A minibinder against a DUF3775 domain-containing protein

A glutamate in a surface loop, flanked by an arginine on one side and a serine and two phenylalanines on the other, marked the site on the target, a DUF3775 domain-containing protein from Alphaproteobacteria. The binder was a helical miniprotein of 73 residues. All structures and binding effects described here were computed, and none was measured at the bench.

Target sequence: MLEISARKIAQVAMMGRELNRAEAELRAFIERMGEDEQAELVAVMWIGRESFFAEDLVEAIATAKAEASTPCADYLIGTPHLSDHLENGLDALGISAEDVENDLM

Starting binder sequence: SRERTEEMIEYLEEYAEKNPSADKGLDRANLIGKLGRYEEALEILESLGPRPKSLEPQIRHVRRRIERRRAAN

In silico complex, binder last:
Amino acid sequence: MLEISARKIAQVAMMGRELNRAEAELRAFIERMGEDEQAELVAVMWIGRESFFAEDLVEAIATAKAEASTPCADYLIGTPHLSDHLENGLDALGISAEDVENDLM
Amino acid sequence: SRERTEEMIEYLEEYAEKNPSADKGLDRANLIGKLGRYEEALEILESLGPRPKSLEPQIRHVRRRIERRRAAN
């Protein structure tokens, strides 16, 4: 169960494809998130890059919370193919375009 | 696709030359394993160097998956 909305994850993925222009905006967006939301964002990326199974979401979130050496925004912005990983992570978790739209309500 | 995976590996290798880290080595090993280059991927995992504890479960997961694929082929 994610506290971060699918819309926020999709927004990060969109900005990640435009880092040449959007890096400052993306950093601010991530920095405004709560600690739990940031850990969930990292866990979704890890699932998308296939370093965790989707079934292990709870463990992935706990792992992300346990690691505090690098700020979340720095880590994600410095992750090659961030947007691919986030989109693949949403797919692996069964989160569809309809789920993203529903968070608008 | 194999072509997209090869592009991702090439980019990641260029990125890692300037920003080396065990995290990027793990990402690279995973991609190389997807191409069926199992021994190369396992060698990368064995040589990652210093890493945060949060990477250990991920390394075990990726190693296990590569080993299973190798055994099946």

In the starting model, the binder's second and fourth helices met that stretch of the target, R49 to F53. Its first helix lay against another patch, formed by the target's G78, P80, H81 and D84. Each mutation was made in the working design, meaning the best sequence up to that point.

The outcome of Y15L, in the binder's first helix, was a large predicted gain in binding. The tyrosine had rested on the target's P80 and hydrogen-bonded to the backbone of G78. Leucine kept only the proline contact, and the binder's K24 also lost touch with P80. A compact aliphatic side chain may have fitted more easily there, but the contacts alone did not explain the gain. Y15L became part of the working design.

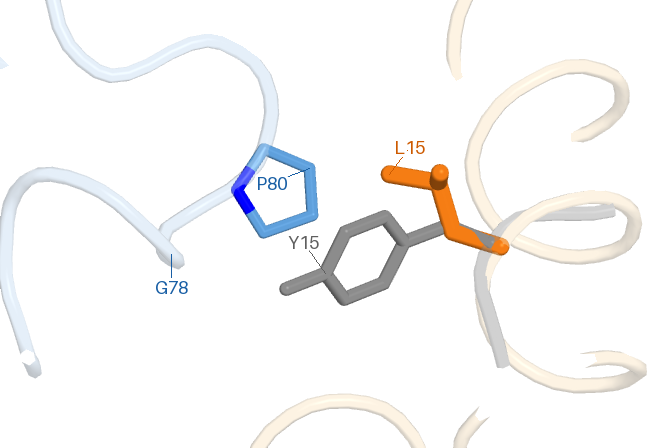
Y15L beside the target's G78 and P80, with the old side chain in gray, the new one in orange and target residues in blue. In every panel, a dashed line is a polar contact in that particular model; some don't hold up in repeat predictions, and the text doesn't count them.

Computationally, the binder carrying K34N bound far less well than the working design. The lysine, on the second helix, had formed a salt bridge with the target's E50. Asparagine still hydrogen-bonded to that glutamate, which suggested that a short, neutral partner could not replace a long, positively charged one. The lysine stayed.

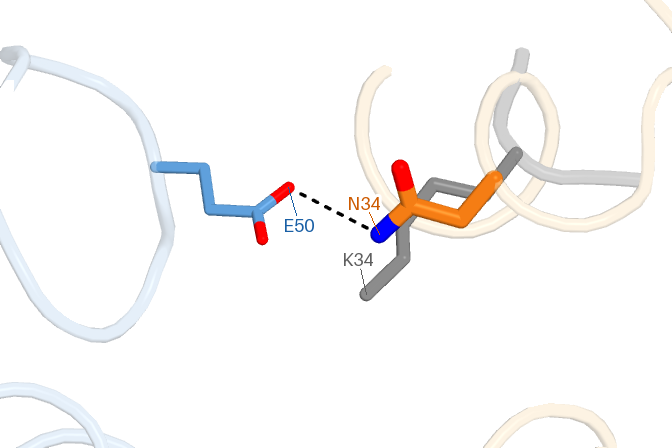
K34N with the target's E50.

The design with M8L fell well short of the working design in predicted binding. Both side chains lay against the target's H81, but with leucine two other contacts along the first helix disappeared: the binder's Y11 left H81, and its L15 left the target's P80. The branched leucine may have seated the helix differently from the flexible methionine, which was retained.

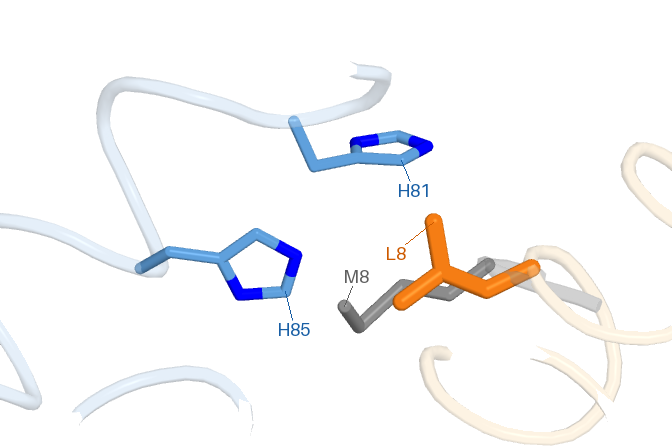
M8L near the target's H81 and H85.

Q58I, on the fourth helix, brought a large loss of predicted binding. The glutamine had nestled against the target's W46, S51 and F52 while hydrogen-bonding to R49 and S51. Isoleucine has no side-chain group that can make those bonds, a plausible cause of the loss. The mutant could not be placed reliably on the target, however, so its own contacts were unknown.

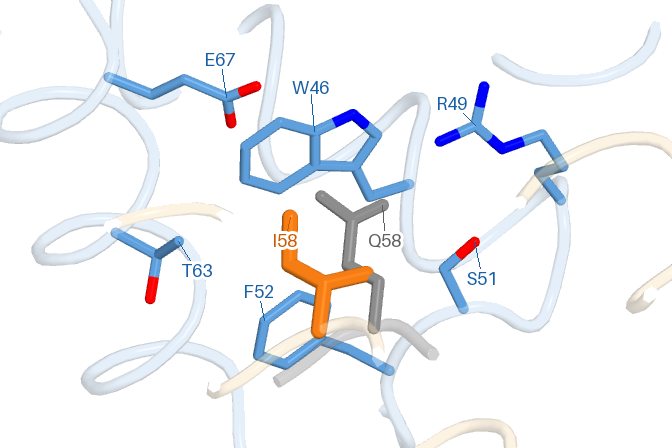
Q58I among the target's W46, R49, S51, F52, T63 and E67.

With Q58R, the modelled binder compared very unfavorably with the working design, and no dependable binding geometry emerged. Arginine can donate hydrogen bonds, but it is longer than glutamine and cannot accept them. It would also have put a positive charge near the target's R49, one of the glutamine's partners.

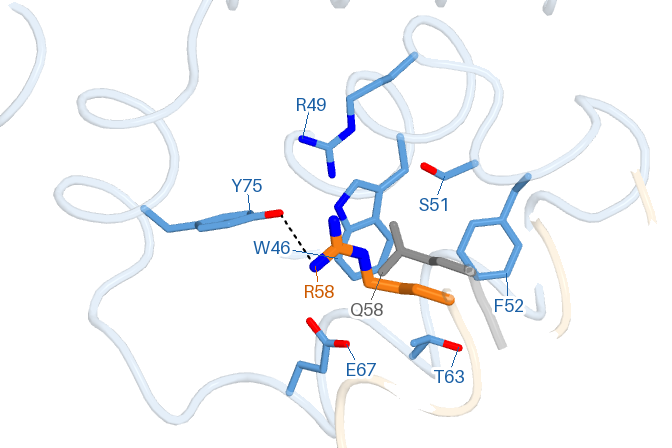
Q58R with surrounding target residues, including W46, R49, S51 and F52.

The Q58Y design underperformed the working design by a wide computed margin. Tyrosine might in principle pair with the target's aromatic W46 and F52, but the model of the complex was too uncertain to show that. The rigid ring probably could not reproduce the amide's bonds to the target's R49 and S51 in the same space. Glutamine remained at position 58.

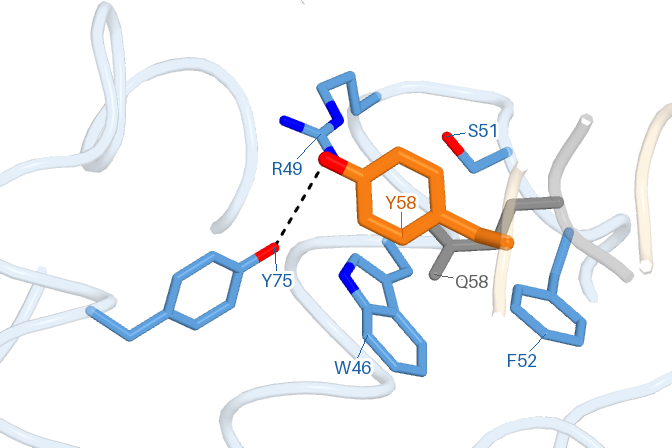
Q58Y among the target's W46, R49, S51, F52 and Y75.

The predicted result of M8Y was a steep drop in binding. Where methionine had leaned on the target's H81, tyrosine left the binder without a well-defined position. Taken with M8L, this suggested that the spot suited a slender, flexible chain better than either a branch or a ring.

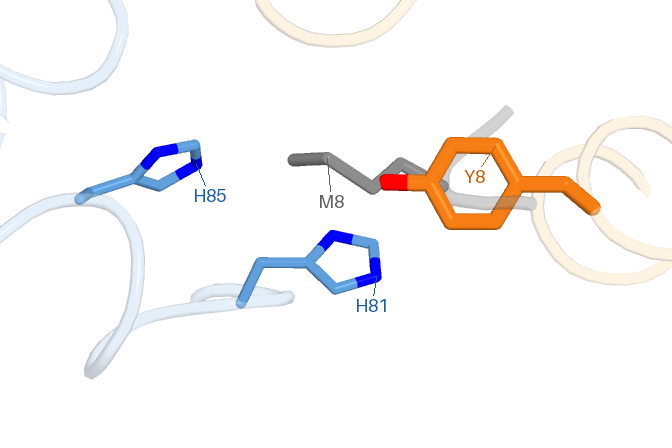
M8Y superimposed on the working design's pose, near the target's H81 and H85.

In the calculations, the binder carrying Q58K bound much more poorly than the working design. Its placement was unreliable, so the explanation rested on chemistry. Lysine is unbranched like glutamine, but it replaces an amide that both donates and accepts hydrogen bonds with a cation, presumably unwelcome beside the target's R49.

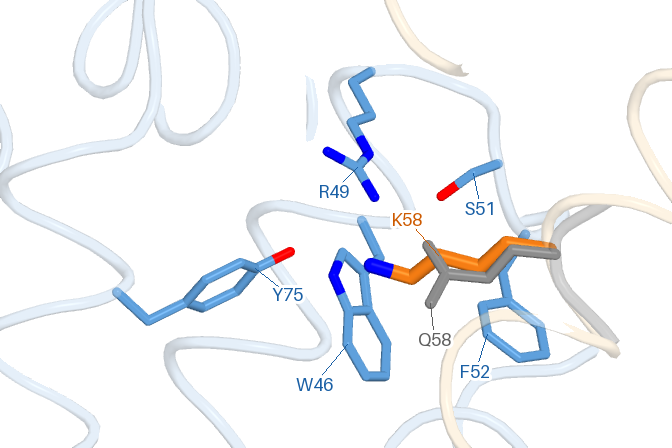
Q58K superimposed on the working design's pose, among the target's W46, R49, S51, F52 and Y75.

The design with N30F, on the second helix, trailed the working design badly in predicted binding. The asparagine had hydrogen-bonded to the backbone of the target's R49, whereas the mutant gave no trustworthy complex. Phenylalanine would have removed that bond and pushed a bulky nonpolar ring toward the polar main chain, and either could have been costly.

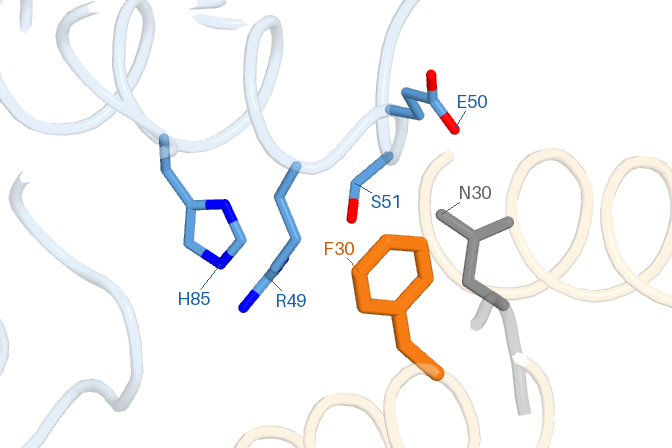
N30F with the target's R49, E50, S51 and H85.

L26K, also on the second helix, produced a large computed loss of binding. The leucine had only grazed the target's R49 and S51, and the lysine variant could not be positioned with confidence, so contacts explained little. Repulsion from R49 was one possibility, and a disturbance of the binder's own hydrophobic packing was another.

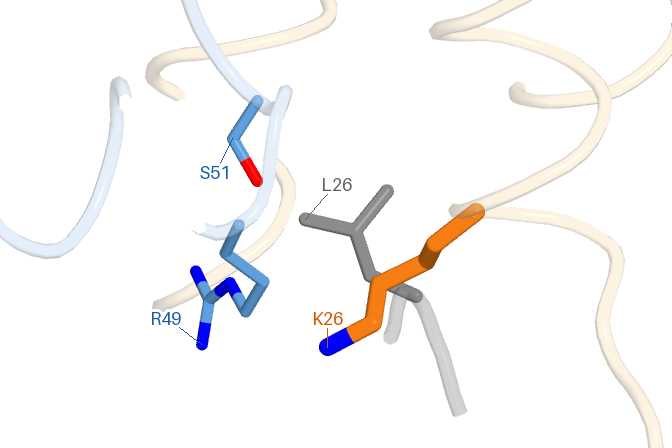
L26K beside the target's R49 and S51.

The binder carrying L12F was predicted to bind far more weakly than the working design. This leucine was one of the first-helix side chains gathered on the target's P80, and with phenylalanine the binding mode became uncertain. Aromatic rings often sit well on proline, but here the larger group may have crowded its neighbors. The working design still carried Y15L alone.

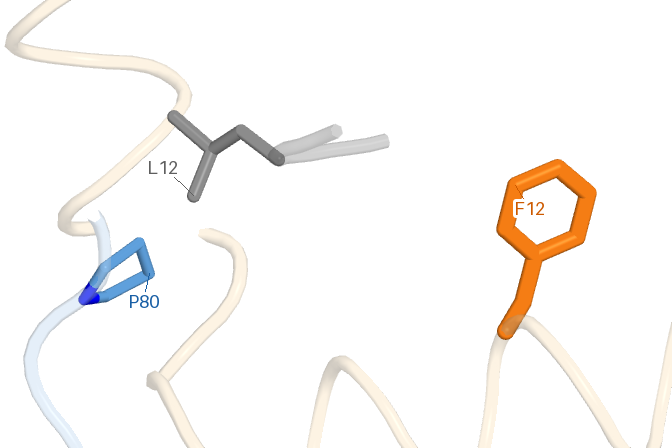
L12F superimposed on the working design's pose, next to the target's P80.

The design with R65K, on the fourth helix, outperformed the working design in predicted binding. Arginine had made a salt bridge to the target's E50, hydrogen-bonded to its backbone and packed against it. Lysine preserved both polar interactions and gave up the packing. Its smaller charged tip may have fitted the loop more comfortably, although no new contact accounted for the improvement. R65K joined Y15L in the working design.

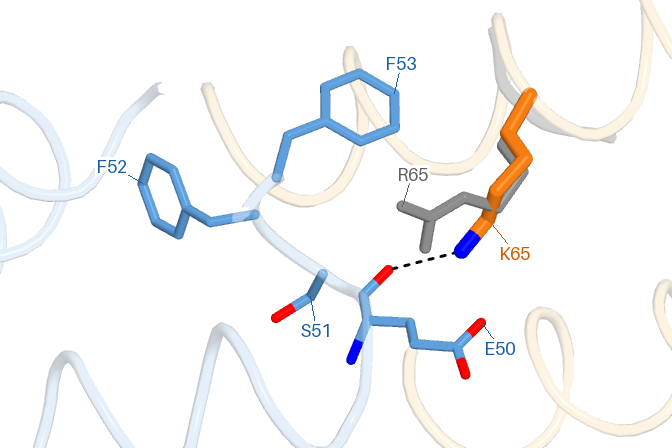
R65K alongside the target's E50, S51, F52 and F53.

The outcome of D23I was a heavy loss of predicted binding relative to this new working design. From the second helix, the aspartate had formed a salt bridge with the target's R49, and had both touched and hydrogen-bonded to Y75. No reliable arrangement was found for the mutant. Isoleucine could offer nonpolar surface to the tyrosine but neither polar interaction, which was the likely problem.

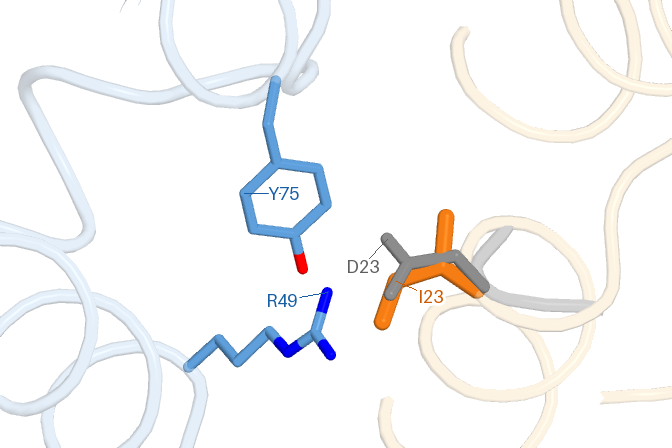
D23I superimposed on the working design's pose, with the target's R49 and Y75.

Computationally, the Q58F binder compared very poorly with the working design, and its position on the target was unresolved. Phenylalanine lacks any means of making glutamine's hydrogen bonds to the target's R49 and S51. With aliphatic, basic and aromatic replacements all disfavored, the position appeared to need the particular size and bonding pattern of a neutral amide.

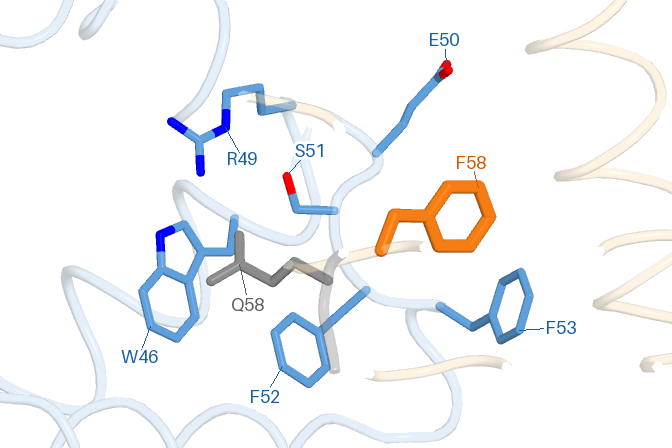
Q58F with the target's W46 and the stretch from R49 to F53.

The N30E design fell far below the working design in modelled binding. In the working design, the asparagine now hydrogen-bonded to the backbone of both R49 and E50 on the target. The mutant's contacts could not be read with any certainty. A carboxylate cannot donate to a backbone carbonyl, though, and its charge may have been repelled by the target's E50.

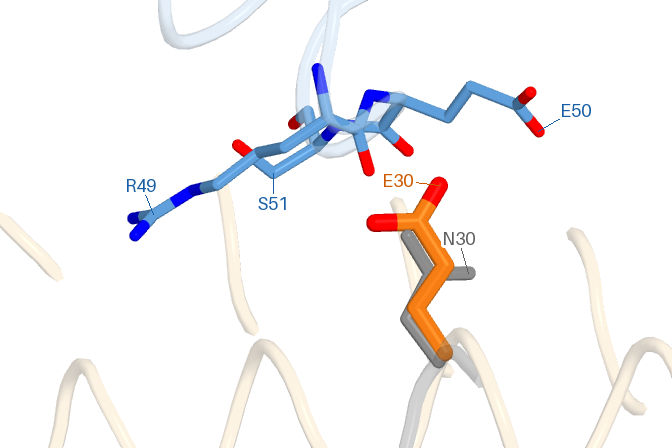
N30E superimposed on the working design's pose, beside the target's R49, E50 and S51.

K34Y led to a large predicted loss of binding. It removed the charge behind the lysine's salt bridge to the target's E50, and the resulting complex was poorly defined. Tyrosine, like the earlier asparagine, can hydrogen-bond but is neutral, which strengthened the inference that position 34 needed a positive charge.

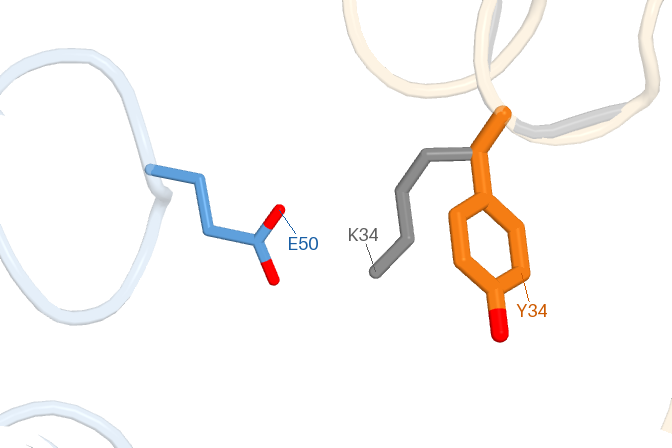
K34Y superimposed on the working design's pose, with the target's E50.

With P57L, the binder was computed to bind much less favorably than the working design. The proline, early in the fourth helix, had sat against the target's F52, while the leucine variant yielded no convincing placement. Hydrophobicity alone seemed insufficient. The compact ring, or the backbone shape it imposed next to the binder's Q58, may have been what mattered.

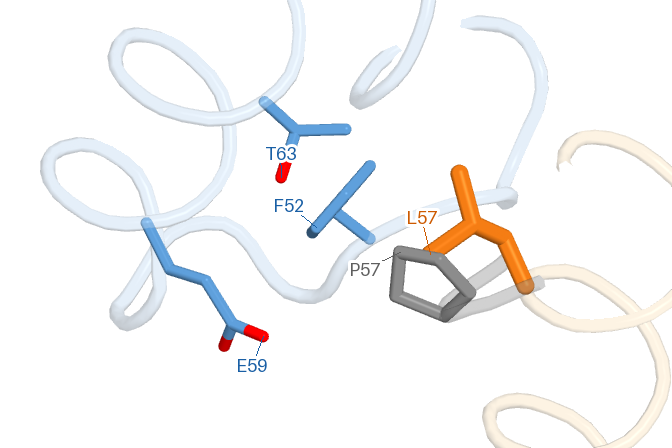
P57L near the target's F52, E59 and T63.

The design with Y11S, on the first helix, roughly matched the working design in predicted binding. Tyrosine had covered the target's P80 and H81. Serine instead hydrogen-bonded to H81, and the binder's K24 came back into contact with the target's P80. These gains may have offset the missing ring, but with no clear advantage the mutation was not carried forward.

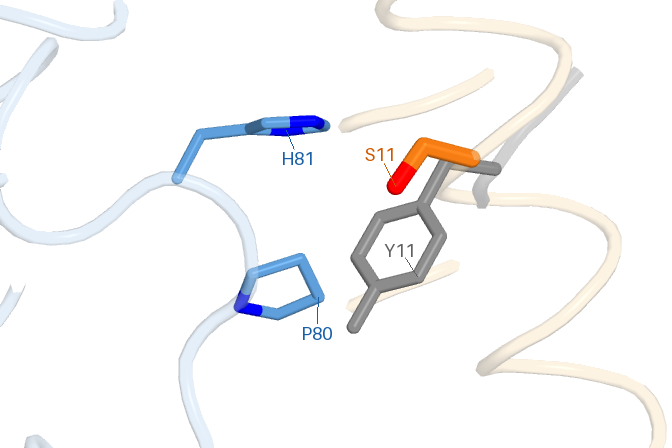
Y11S with the target's P80 and H81.

The computed effect of N30Q was a large loss of binding. Glutamine retained the amide with which asparagine had bonded to the target's backbone at R49 and E50, yet the binder could no longer be placed securely. One extra methylene was apparently too much. Since phenylalanine and glutamate are also larger than asparagine, a tight limit on size would fit all three results at position 30.

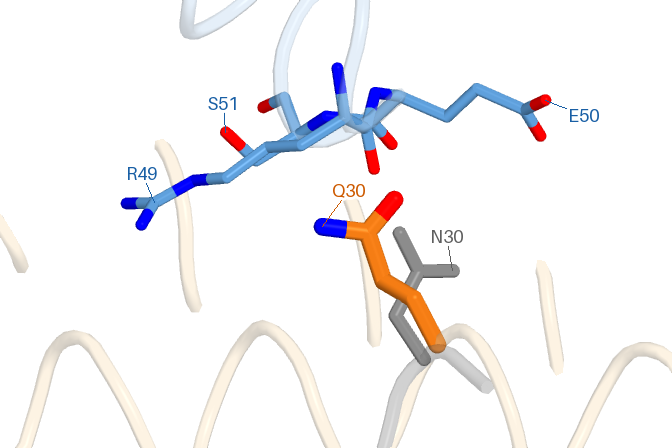
N30Q superimposed on the working design's pose, beside the target's R49, E50 and S51.

The best design in the series carried Y15L+R65K. It was predicted to bind far better than the starting sequence, and its interface was modelled with confidence.

Final binder sequence: SRERTEEMIEYLEELAEKNPSADKGLDRANLIGKLGRYEEALEILESLGPRPKSLEPQIRHVRRKIERRRAAN

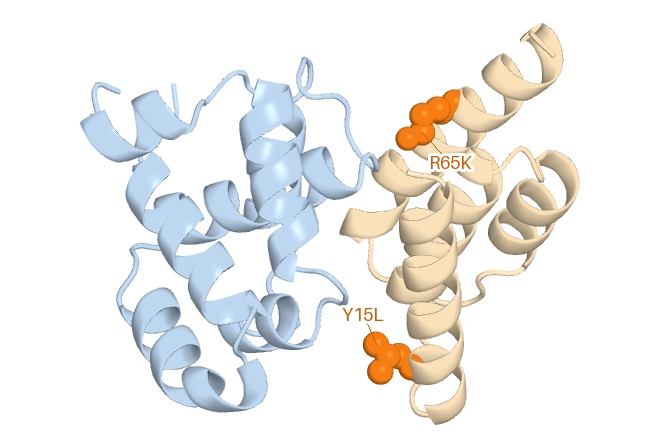
The whole final complex, with the target in pale blue, the binder in pale orange and the side chains changed by Y15L+R65K as orange spheres.

Overall, the predictions favored closely matched polar side chains around the target's R49, E50 and S51. On the binder, that meant aspartate at 23 for the target's R49 and Y75, a short asparagine amide at 30 for the backbone, and positive charges at 34 and 65 for E50, with lysine preferred to arginine at 65. Glutamine at 58 combined hydrogen bonds with packing against the target's W46 and F52, and was favored over every replacement tried. The binder's P57 and L26 were also best left in place. Its H61 and V62 covered more of the loop, its residues 52 to 54 met the target's E67, and its R4 paired with the target's D84, although none of those positions was varied.

At the target's P80 and H81, the predictions favored moderately sized nonpolar side chains on the binder: methionine at 8 and leucine at 12 and 15, with either tyrosine or serine tolerated at 11. The changes they argued against were removing the charge at 23 or 34, adding charge at 26 or 58, enlarging the side chain at 30, putting a branched aliphatic group at 8, 57 or 58, and placing an aromatic ring at 8, 12, 15 or 58.